# Editing a nanobody against a glutamate ligase domain-containing protein

The target is a glutamate ligase domain-containing protein from Bacillaceae.

Target sequence: MFKHGAGANQVIHVFGFRGSRDPSKRKAMMDKSAKVSDYYILTLDDLNNSTMSEMEETLNEFHQNYGKGEVIYDRTKAIERAIEFAEDGDWVVITGKGHESYKEEFELGTSNDLETVKLLRDRVREVSRTS

Starting nanobody, numbered sequentially along the chain: QVQLQESGGGLVQAGGSLRLSCAASGRTDSLNAVGWFRQAPGKEREFVATVRLRRGKTVYADFVKGRFTLSRDNAKNMVYLQMNSLKPEDTAVYYCGAGPPGRSIFDAEKYAYWGQGTQVTVSS

Backbone model:
């Protein structure tokens, strides 16, 4: 019978790139993520002057080059996937926005990363209590 | 001490299907992930798919997403890889790997136990 053993900690890193910022920093962000995390989920940050399609292509190109993660364009769905994939003892690290309000509308309808995490945590508690 | 045995490989036409099995025995309660890797001649082992055993969540390499499905039978200590819509590029020896904890589920070197492999050959 398969059972979880001790010590399988992962660092899952959710982040993206701001549009219209110096693109040369994006490789450095990916390299830093690869050093400090085990699994990335690349997602949208602020588009600014970039189009949605341009940023989606950029995320896909970096993912093809690095290959140790996923791309999920909707930031709230990316956070949801990270929480669902995580097991006890894992770290989910979400960077790029801090406390800033989202400039894009995302599927869960929340305004920032903290609100998104709170919504998802509340959903987990409701599912566990209902039968 | 964990032993892994793959089965289910073979020769199949392009577009066909195969189901690979990985049977685990021994101290399987120490495992936290079981994954499939593949190796074509002259190439390194390539990540295909893995399942994390506590919550049963899976991840797939992009090149197999939508075509391969990983599942498990905990009572039998079995992990299965259903491979559909096979392409000649899928030709390889497929290995089942399992591990106590490592930092990356994508890196073959982080998996402690391996089977002997099963050959999958897809003809055009």
């Amino acid at each position: 019978m398969f059972k979880h053993g001790a010590g399988a900690n992962q660092v899952i890193h959710v982040f993206g790139f701001r549009g219209s910022r110096d693109p040369s920093k994006r490789k450095a962000m990916m390299d830093k993520s690869a050093k400090v995390s085990d699994y990335y989920i690349l997602t949208l940050d602020d588009l600014n002057n970039s189009t949605m399609s341009e940023m989606e292509e950029t995320l896909n190109e970096f993912h093809q080059n690095y290959g140790k993660g996923e791309v999920i364009y909707d930031r709230t769905k990316a956070i949801e996937r990270a929480i669902e994939f995580a097991e006890d003892g894992d770290w989910v690290v979400i960077t790029g926005k801090g406390h800033e309000s989202y400039k894009e509308e995302f599927e869960l309808g929340t305004s920032n990363d903290l609100e998104t995490v709170k919504l998802l945590r509340d959903r987990v508690r409701e599912v566990s209590r209902t039968s | 001490q964990v032993q892994l045995q793959e089965s289910g490989g073979g020769l199949v036409q392009a577009g066909g299907s195969l189901r690979l099995s990985c049977a685990a025995s021994g101290r399987t309660d120490s495992l936290n992930a079981v994954g499939w890797f593949r190796q074509a001649p002259g190439k390194e082992r390539e990540f295909v798919a893995t399942v994390r055993l506590r919550r049963g969540k899976t991840v797939y390499a992009d090149f197999v997403k939508g075509r391969f499905t990983l599942s498990r039978d905990n009572a039998k200590n079995m992990v299965y890889l259903q491979m559909n819509s096979l392409k000649p590029e899928d030709t390889a020896v497929y290995y089942c790997g399992a591990g106590p904890p490592g930092r990356s589920i994508f890196d073959a070197e982080k998996y402690a136990y391996w089977g002997q492999g099963t050959q999958v050959t897809v003809s055009s």

All structures and binding outcomes are computed predictions, and none has been checked by experiment.

## 1. Arg103Tyr

Binder Arg103, in CDR3, forms a salt bridge with target Asp38 and a backbone hydrogen bond to target Gln10. Carrying Arg103Tyr, the binder is predicted to attach more firmly, and this mutant becomes the working design. Tyr103 keeps the backbone bond and packs against Gln10, as does binder Ile105, while binder Ser104 now hydrogen-bonds to Asp38. These gains may outweigh the lost salt bridge.

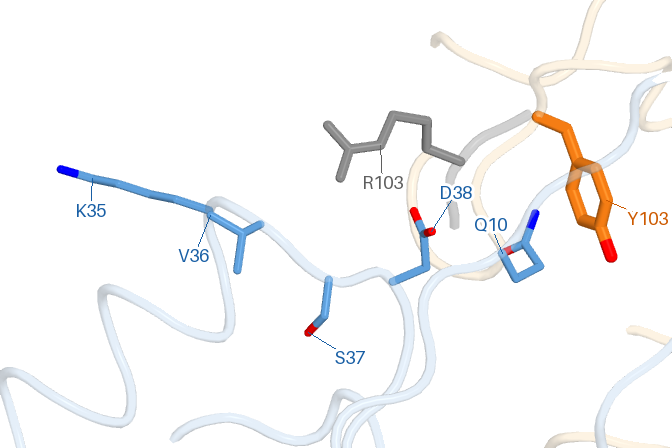
Arg103Tyr, with the old side chain gray, the new one orange, and target residues including Gln10 and Asp38 blue. These views use one predicted model apiece and draw its polar contacts as dashes; the text goes by what most predictions agree on, which may be fewer bonds.

## 2. Arg52Tyr and Tyr103Ser

In CDR2, Arg52 forms salt bridges with target Glu87 and Asp90 and bonds to the target's Phe85 backbone; binder Tyr103 lies against target Gln10. All told, the mutant is expected to bind far more weakly, and it is discarded. No reliable pose emerges. Lost charge pairing is a plausible cause, though neither edit is isolated.

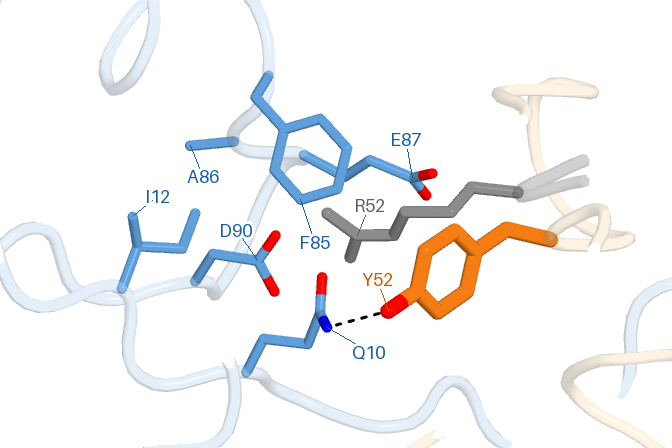
Arg52Tyr beside target Phe85, Glu87 and Asp90.

## 3. Ser104Gly

Ser104 of CDR3 hydrogen-bonds to target Asp38. Ser104Gly behaves in the prediction as a compromised binder, so serine stays. Glycine holds no steady contact, and binder Arg55 loses its bond to the target's Glu84 backbone. Gains at target Phe2 and Lys68 apparently fail to compensate.

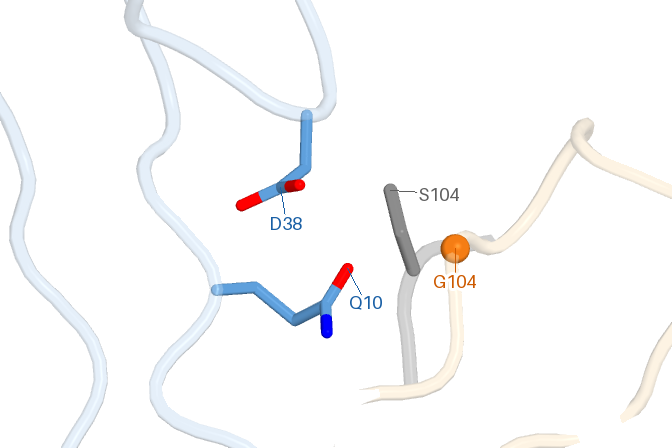
Ser104Gly with target Gln10 and Asp38.

## 4. Asp29Gly and Arg52Asn

Asp29 of CDR1 only grazes target Lys3, His4 and Gly5, whereas binder Arg52 pairs with target Glu87 and Asp90. With both edits, the modelled complex is much less stable, and neither is kept. The binder cannot be placed with confidence, perhaps because short, neutral asparagine cannot replace the salt bridges, although Gly29 may contribute.

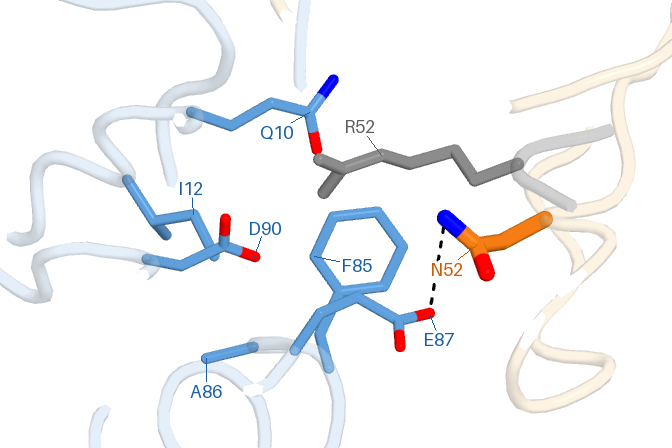
Arg52Asn near target Phe85, Glu87 and Asp90.

## 5. Ser30Val and Leu53Phe

Ser30 of CDR1 brushes target Lys3 and Gly5, and Leu53 of CDR2 rests on target Phe2. If the binder takes on these edits, its predicted engagement is impaired, so the pair is dropped. Val30 makes no lasting contact, Phe53 still meets Phe2, and binder Ile105 leaves target Tyr39. That lost packing may matter, but cannot be assigned to either edit.

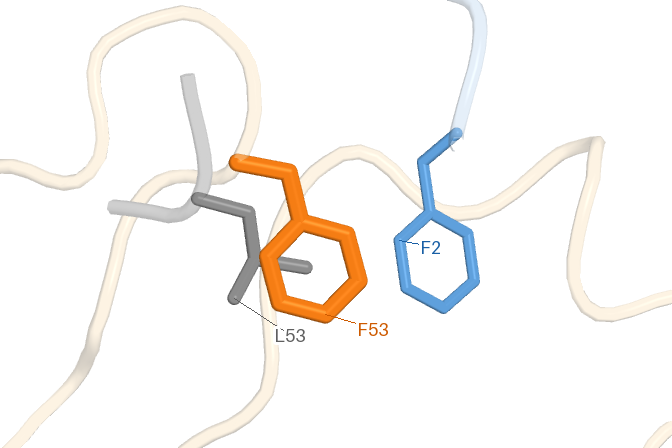
Leu53Phe with target Phe2.

## 6. Gly102Val

Gly102 of CDR3 makes only marginal contact with target Ala8. The Gly102Val edit seems to hurt computed binding badly, and glycine is retained. The mutant finds no dependable pose, suggesting that a branched side chain lacks room or restricts the loop's backbone.

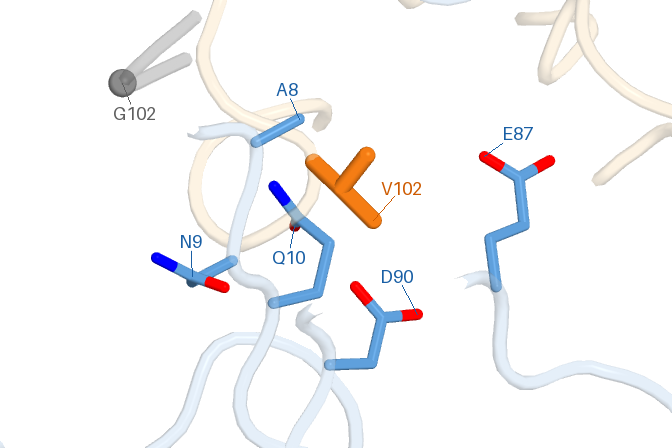
Gly102Val laid onto the earlier design's pose, near target Ala8, Asn9 and Gln10.

## 7. Pro101Asn and Tyr103Gly

In CDR3, Pro101 sits against target Gly5 and Ala6, and Tyr103 against target Gln10. Carrying both edits, the binder is expected to hold more firmly, and it becomes the working design. The pose shifts: Asn101 grazes target Gly7, and Gly103 keeps the backbone bond to Gln10. Binder Gly102 and Ser104 now bond to the backbones of target Gly7 and Asp38, respectively, and binder Val59 reaches target Glu70. A more flexible loop may permit this fit.

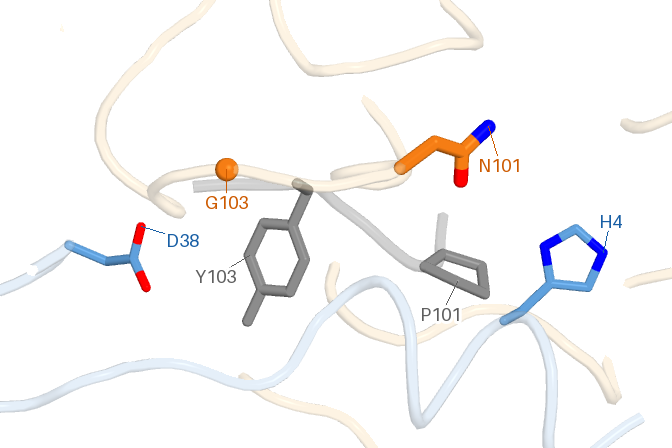
Pro101Asn and Tyr103Gly, with the old binder laid onto the new pose, near target His4 and Asp38.

## 8. Arg52Lys and Arg54Ser

Both CDR2 arginines lie against target Glu87, and Arg52 forms salt bridges with it and target Asp90. Overall, the mutant is predicted to bind far more weakly and is set aside. Its placement is uncertain. Lysine keeps the charge but may lack the hydrogen-bonding geometry of arginine; losing Arg54 could also be responsible.

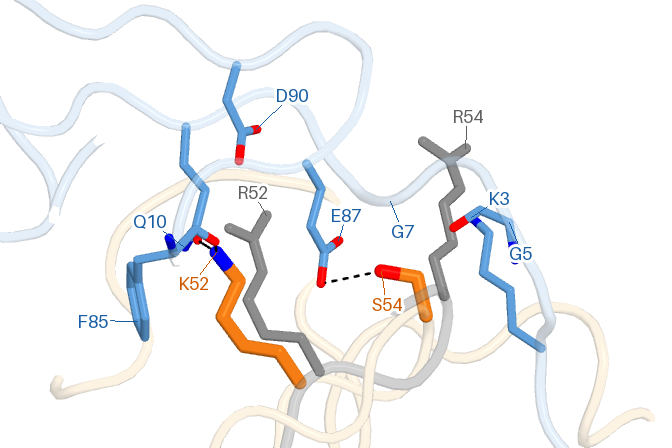
Arg52Lys and Arg54Ser with target Phe85, Glu87 and Asp90.

## 9. Phe106Val

Phe106 of CDR3 covers target Tyr39, Lys68 and Gly69. Phe106Val is modelled as a severely compromised binder and is not kept. Valine misses Gly69, and the shifted pose loses contacts made by binder Val59, Gly102 and Ile105, despite gains near the target's N-terminus. The large ring probably helps seat the surrounding interface.

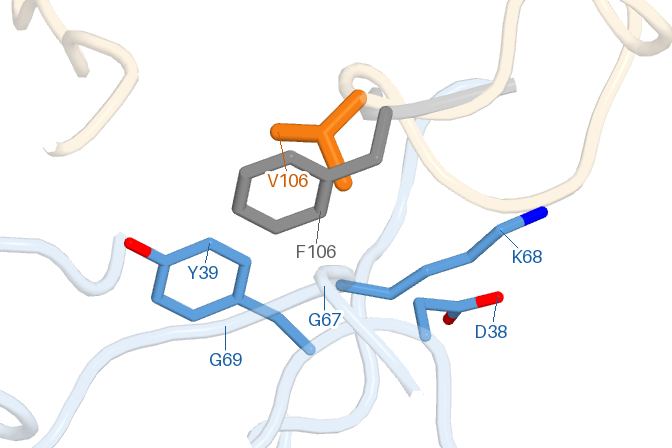
Phe106Val beside target Tyr39, Lys68 and Gly69.

## 10. Arg52His and Thr58Phe

In CDR2, Arg52 pairs with target Glu87 and Asp90, while the Thr58 backbone bonds to target Arg81. Assuming the binder acquires both edits, the computed complex is far less stable, so neither is adopted. No credible pose results. Histidine, shorter and mostly uncharged, probably suits the acidic residues poorly, though bulky Phe58 may also interfere.

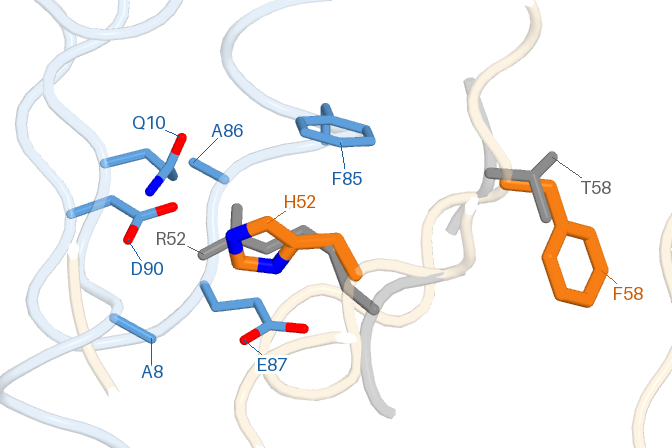
Arg52His and Thr58Phe laid onto the earlier design's pose, with target Phe85, Glu87 and Asp90.

## 11. Ser30His and Val59Gln

Binder Ser30 has no steady partner, while Val59 of CDR2 nestles against target Tyr39, Glu70 and Phe85. With these edits, engagement is expected to be greatly impaired, and the working design stands. The pose is unresolved. A polar amide may fit poorly against the aromatic rings, but an effect of His30 cannot be excluded.

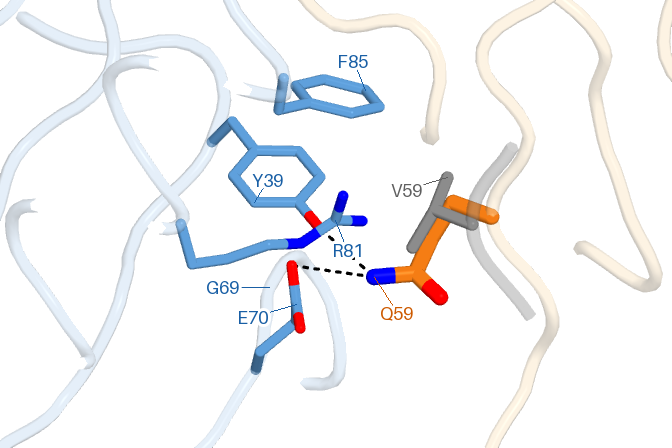
Val59Gln among target Tyr39, Glu70 and Phe85.

## 12. Ser104Asn and Ile105Pro

Binder Ser104 bonds to the target's Asp38 backbone. Its neighbour Ile105 contacts target Gln10, Tyr39 and Phe85, also bonding to Gln10 through its backbone. The edits seem to hurt predicted binding greatly and are dropped. Asn104 keeps its bond and reaches target Lys68, but Pro105 retains only Tyr39. Proline's lack of a backbone NH may explain part of the decline.

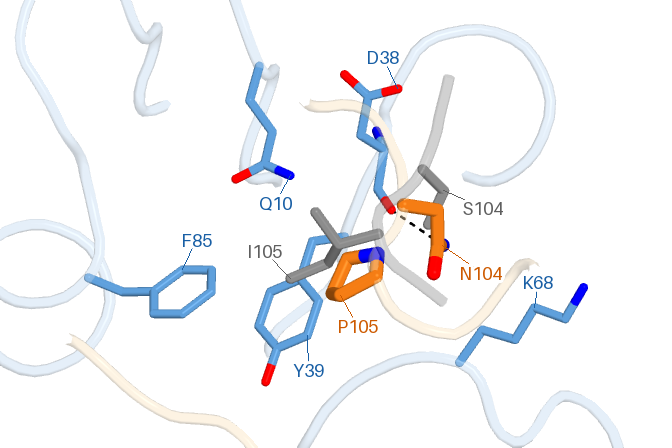
Ser104Asn and Ile105Pro with target Gln10, Asp38, Tyr39 and Phe85.

## 13. Asn32Phe

Asn32 of CDR1 leans on target Ala8. Carrying Asn32Phe, the binder is predicted to attach less firmly, so asparagine remains. Phe32 touches target Gly7 as well as Ala8, and binder Asp62 gains packing with target His63. These contacts do not explain the result.

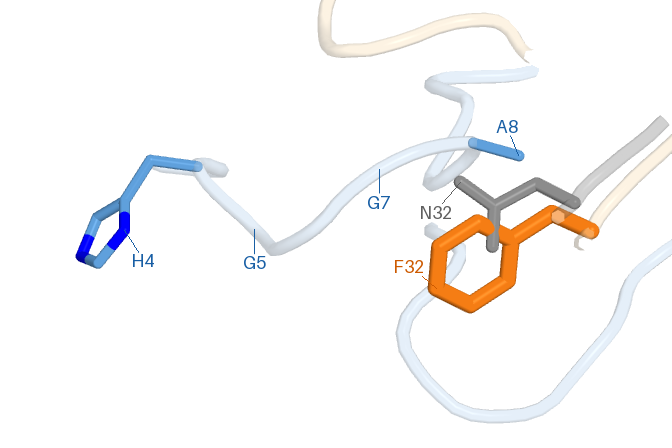
Asn32Phe near target Gly7 and Ala8.

## 14. Ser30Gly and Ile105Glu

Binder Ser30 lacks a steady contact, whereas binder Ile105 lies against target Gln10, Tyr39 and Phe85. All told, the mutant's computed binding is far weaker, and it is discarded. No trustworthy pose is found. Placing a carboxylate on an aromatic patch is probably costly, although the edits are not separated.

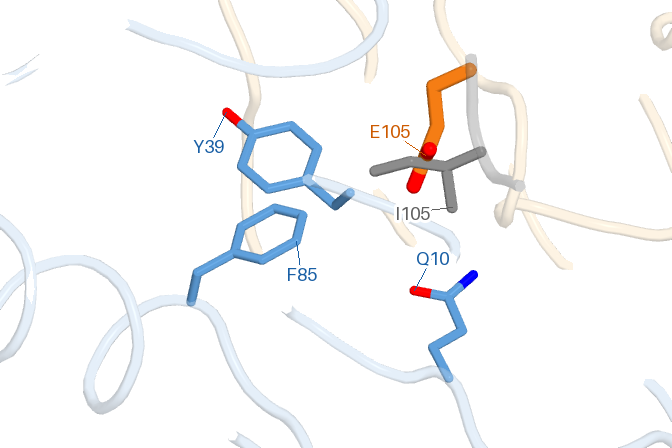
Ile105Glu with target Gln10, Tyr39 and Phe85.

## 15. Gly103Ser and Ser104Asp

In CDR3, Gly103 bonds to target Gln10, and Ser104 to the target's Asp38 backbone. The mutant behaves as a badly compromised binder in the prediction and is not retained. It has no well-defined pose. Asp104 may repel Asp38, and Ser103 may also alter the loop.

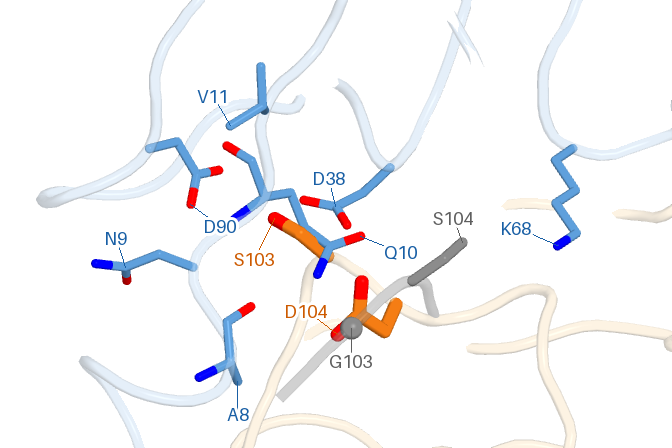
Gly103Ser and Ser104Asp laid onto the earlier design's pose, near target Gln10, Asp38 and Lys68.

## 16. Thr58Asp

Thr58 of CDR2 bonds through its backbone to Arg81, on a target helix. Once the binder acquires Thr58Asp, the complex is expected to be far less stable, so threonine stays. The binder cannot be reliably positioned. A backbone contact alone does not explain this; aspartate might disturb the binder's local fold.

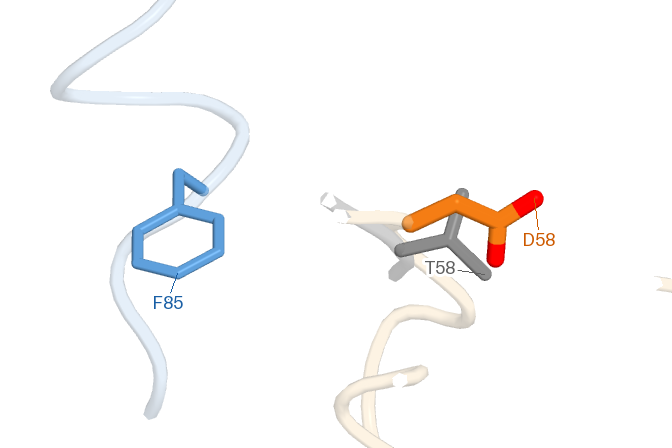
Thr58Asp with target Phe85.

## 17. Leu53Phe and Lys57Gly

In CDR2, Leu53 now just skims target Glu87, and Lys57 lies along target Glu84 and Phe85. If the binder takes on both edits, its predicted engagement is enhanced, and both are carried forward. Phe53 and Gly57 scarcely touch the target, but binder Arg54 and Arg55 gain backbone bonds to Glu87, and binder Pro100 meets target Ala8. The benefit may come from resettling CDR2. Leu53Phe also appears in the discarded mutant 5, so its own contribution is unclear.

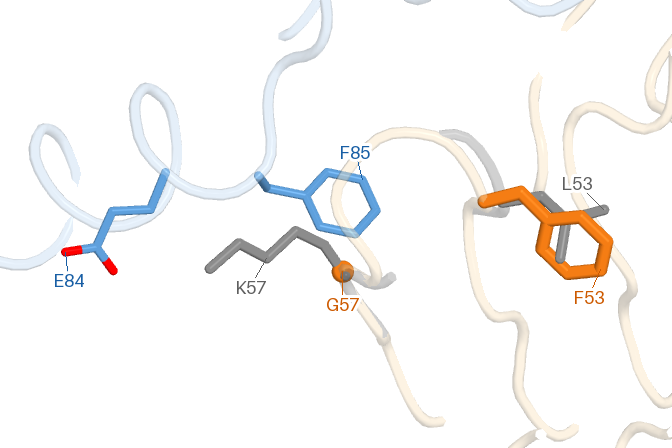
Lys57Gly and Leu53Phe with target Glu84 and Phe85.

## 18. Ser104Lys

Binder Ser104 rests against target Asp38 and bonds to its backbone. Ser104Lys seems to hurt modelled binding severely and is rejected. Lysine forms a salt bridge with Asp38 but loses the backbone bond, and the shifted pose gives up packing at target Ala8 and Glu70. The long side chain may displace the binder.

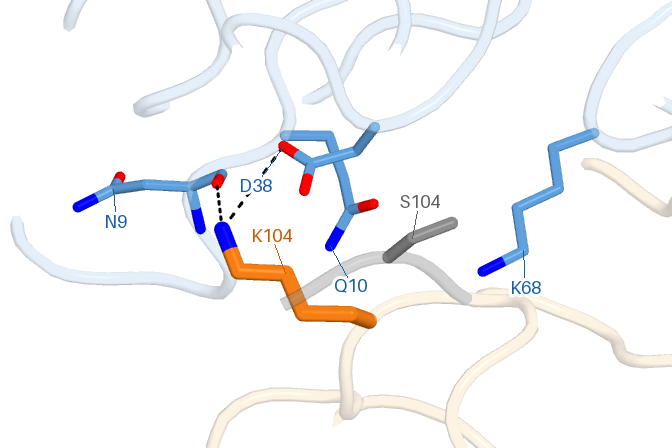
Ser104Lys beside target Gln10, Asp38 and Lys68.

## The final design and what the predictions favor

The best design is mutant 17, which is predicted to bind far better than the start. It carries Leu53Phe, Lys57Gly, Pro101Asn and Arg103Gly, the last reached by way of tyrosine.

Final sequence: QVQLQESGGGLVQAGGSLRLSCAASGRTDSLNAVGWFRQAPGKEREFVATVRFRRGGTVYADFVKGRFTLSRDNAKNMVYLQMNSLKPEDTAVYYCGAGPNGGSIFDAEKYAYWGQGTQVTVSS

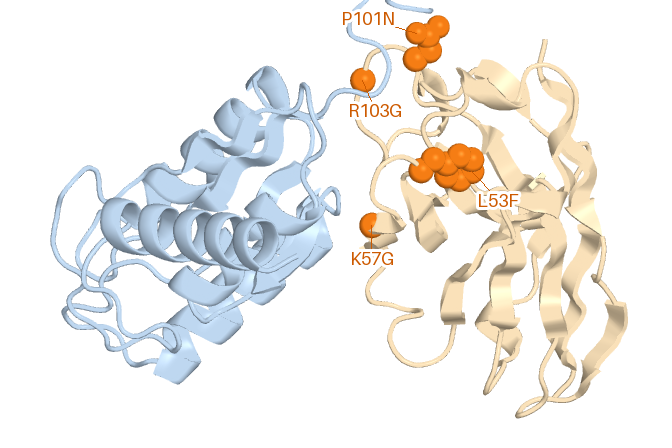
The final complex, with the target pale blue, the binder pale orange and side chains that differ from the start as orange spheres.

At target Glu87 and Asp90, the predictions favor binder Arg52, with Arg54 and Arg55 also gripping Glu87. Every replacement of Arg52 fares far worse, although each comes with another edit. Around target Tyr39 and Phe85, they favor hydrophobic binder residues: Val59, Ile105 and a full aromatic ring at Phe106. Binder Asp107 pairs with target Lys68 alongside.

Along target Gly7, Gln10 and Asp38, the predictions favor hydrogen bonds involving backbone, made by the small binder residues Gly102, Gly103 and Ser104. They disfavor binder valine at 102, glycine or lysine at 104, aspartate at 58, phenylalanine at 32 and, less certainly, polar side chains at 59 or 105. A new salt bridge or extra packing appears to be worth little when it unsettles this arrangement.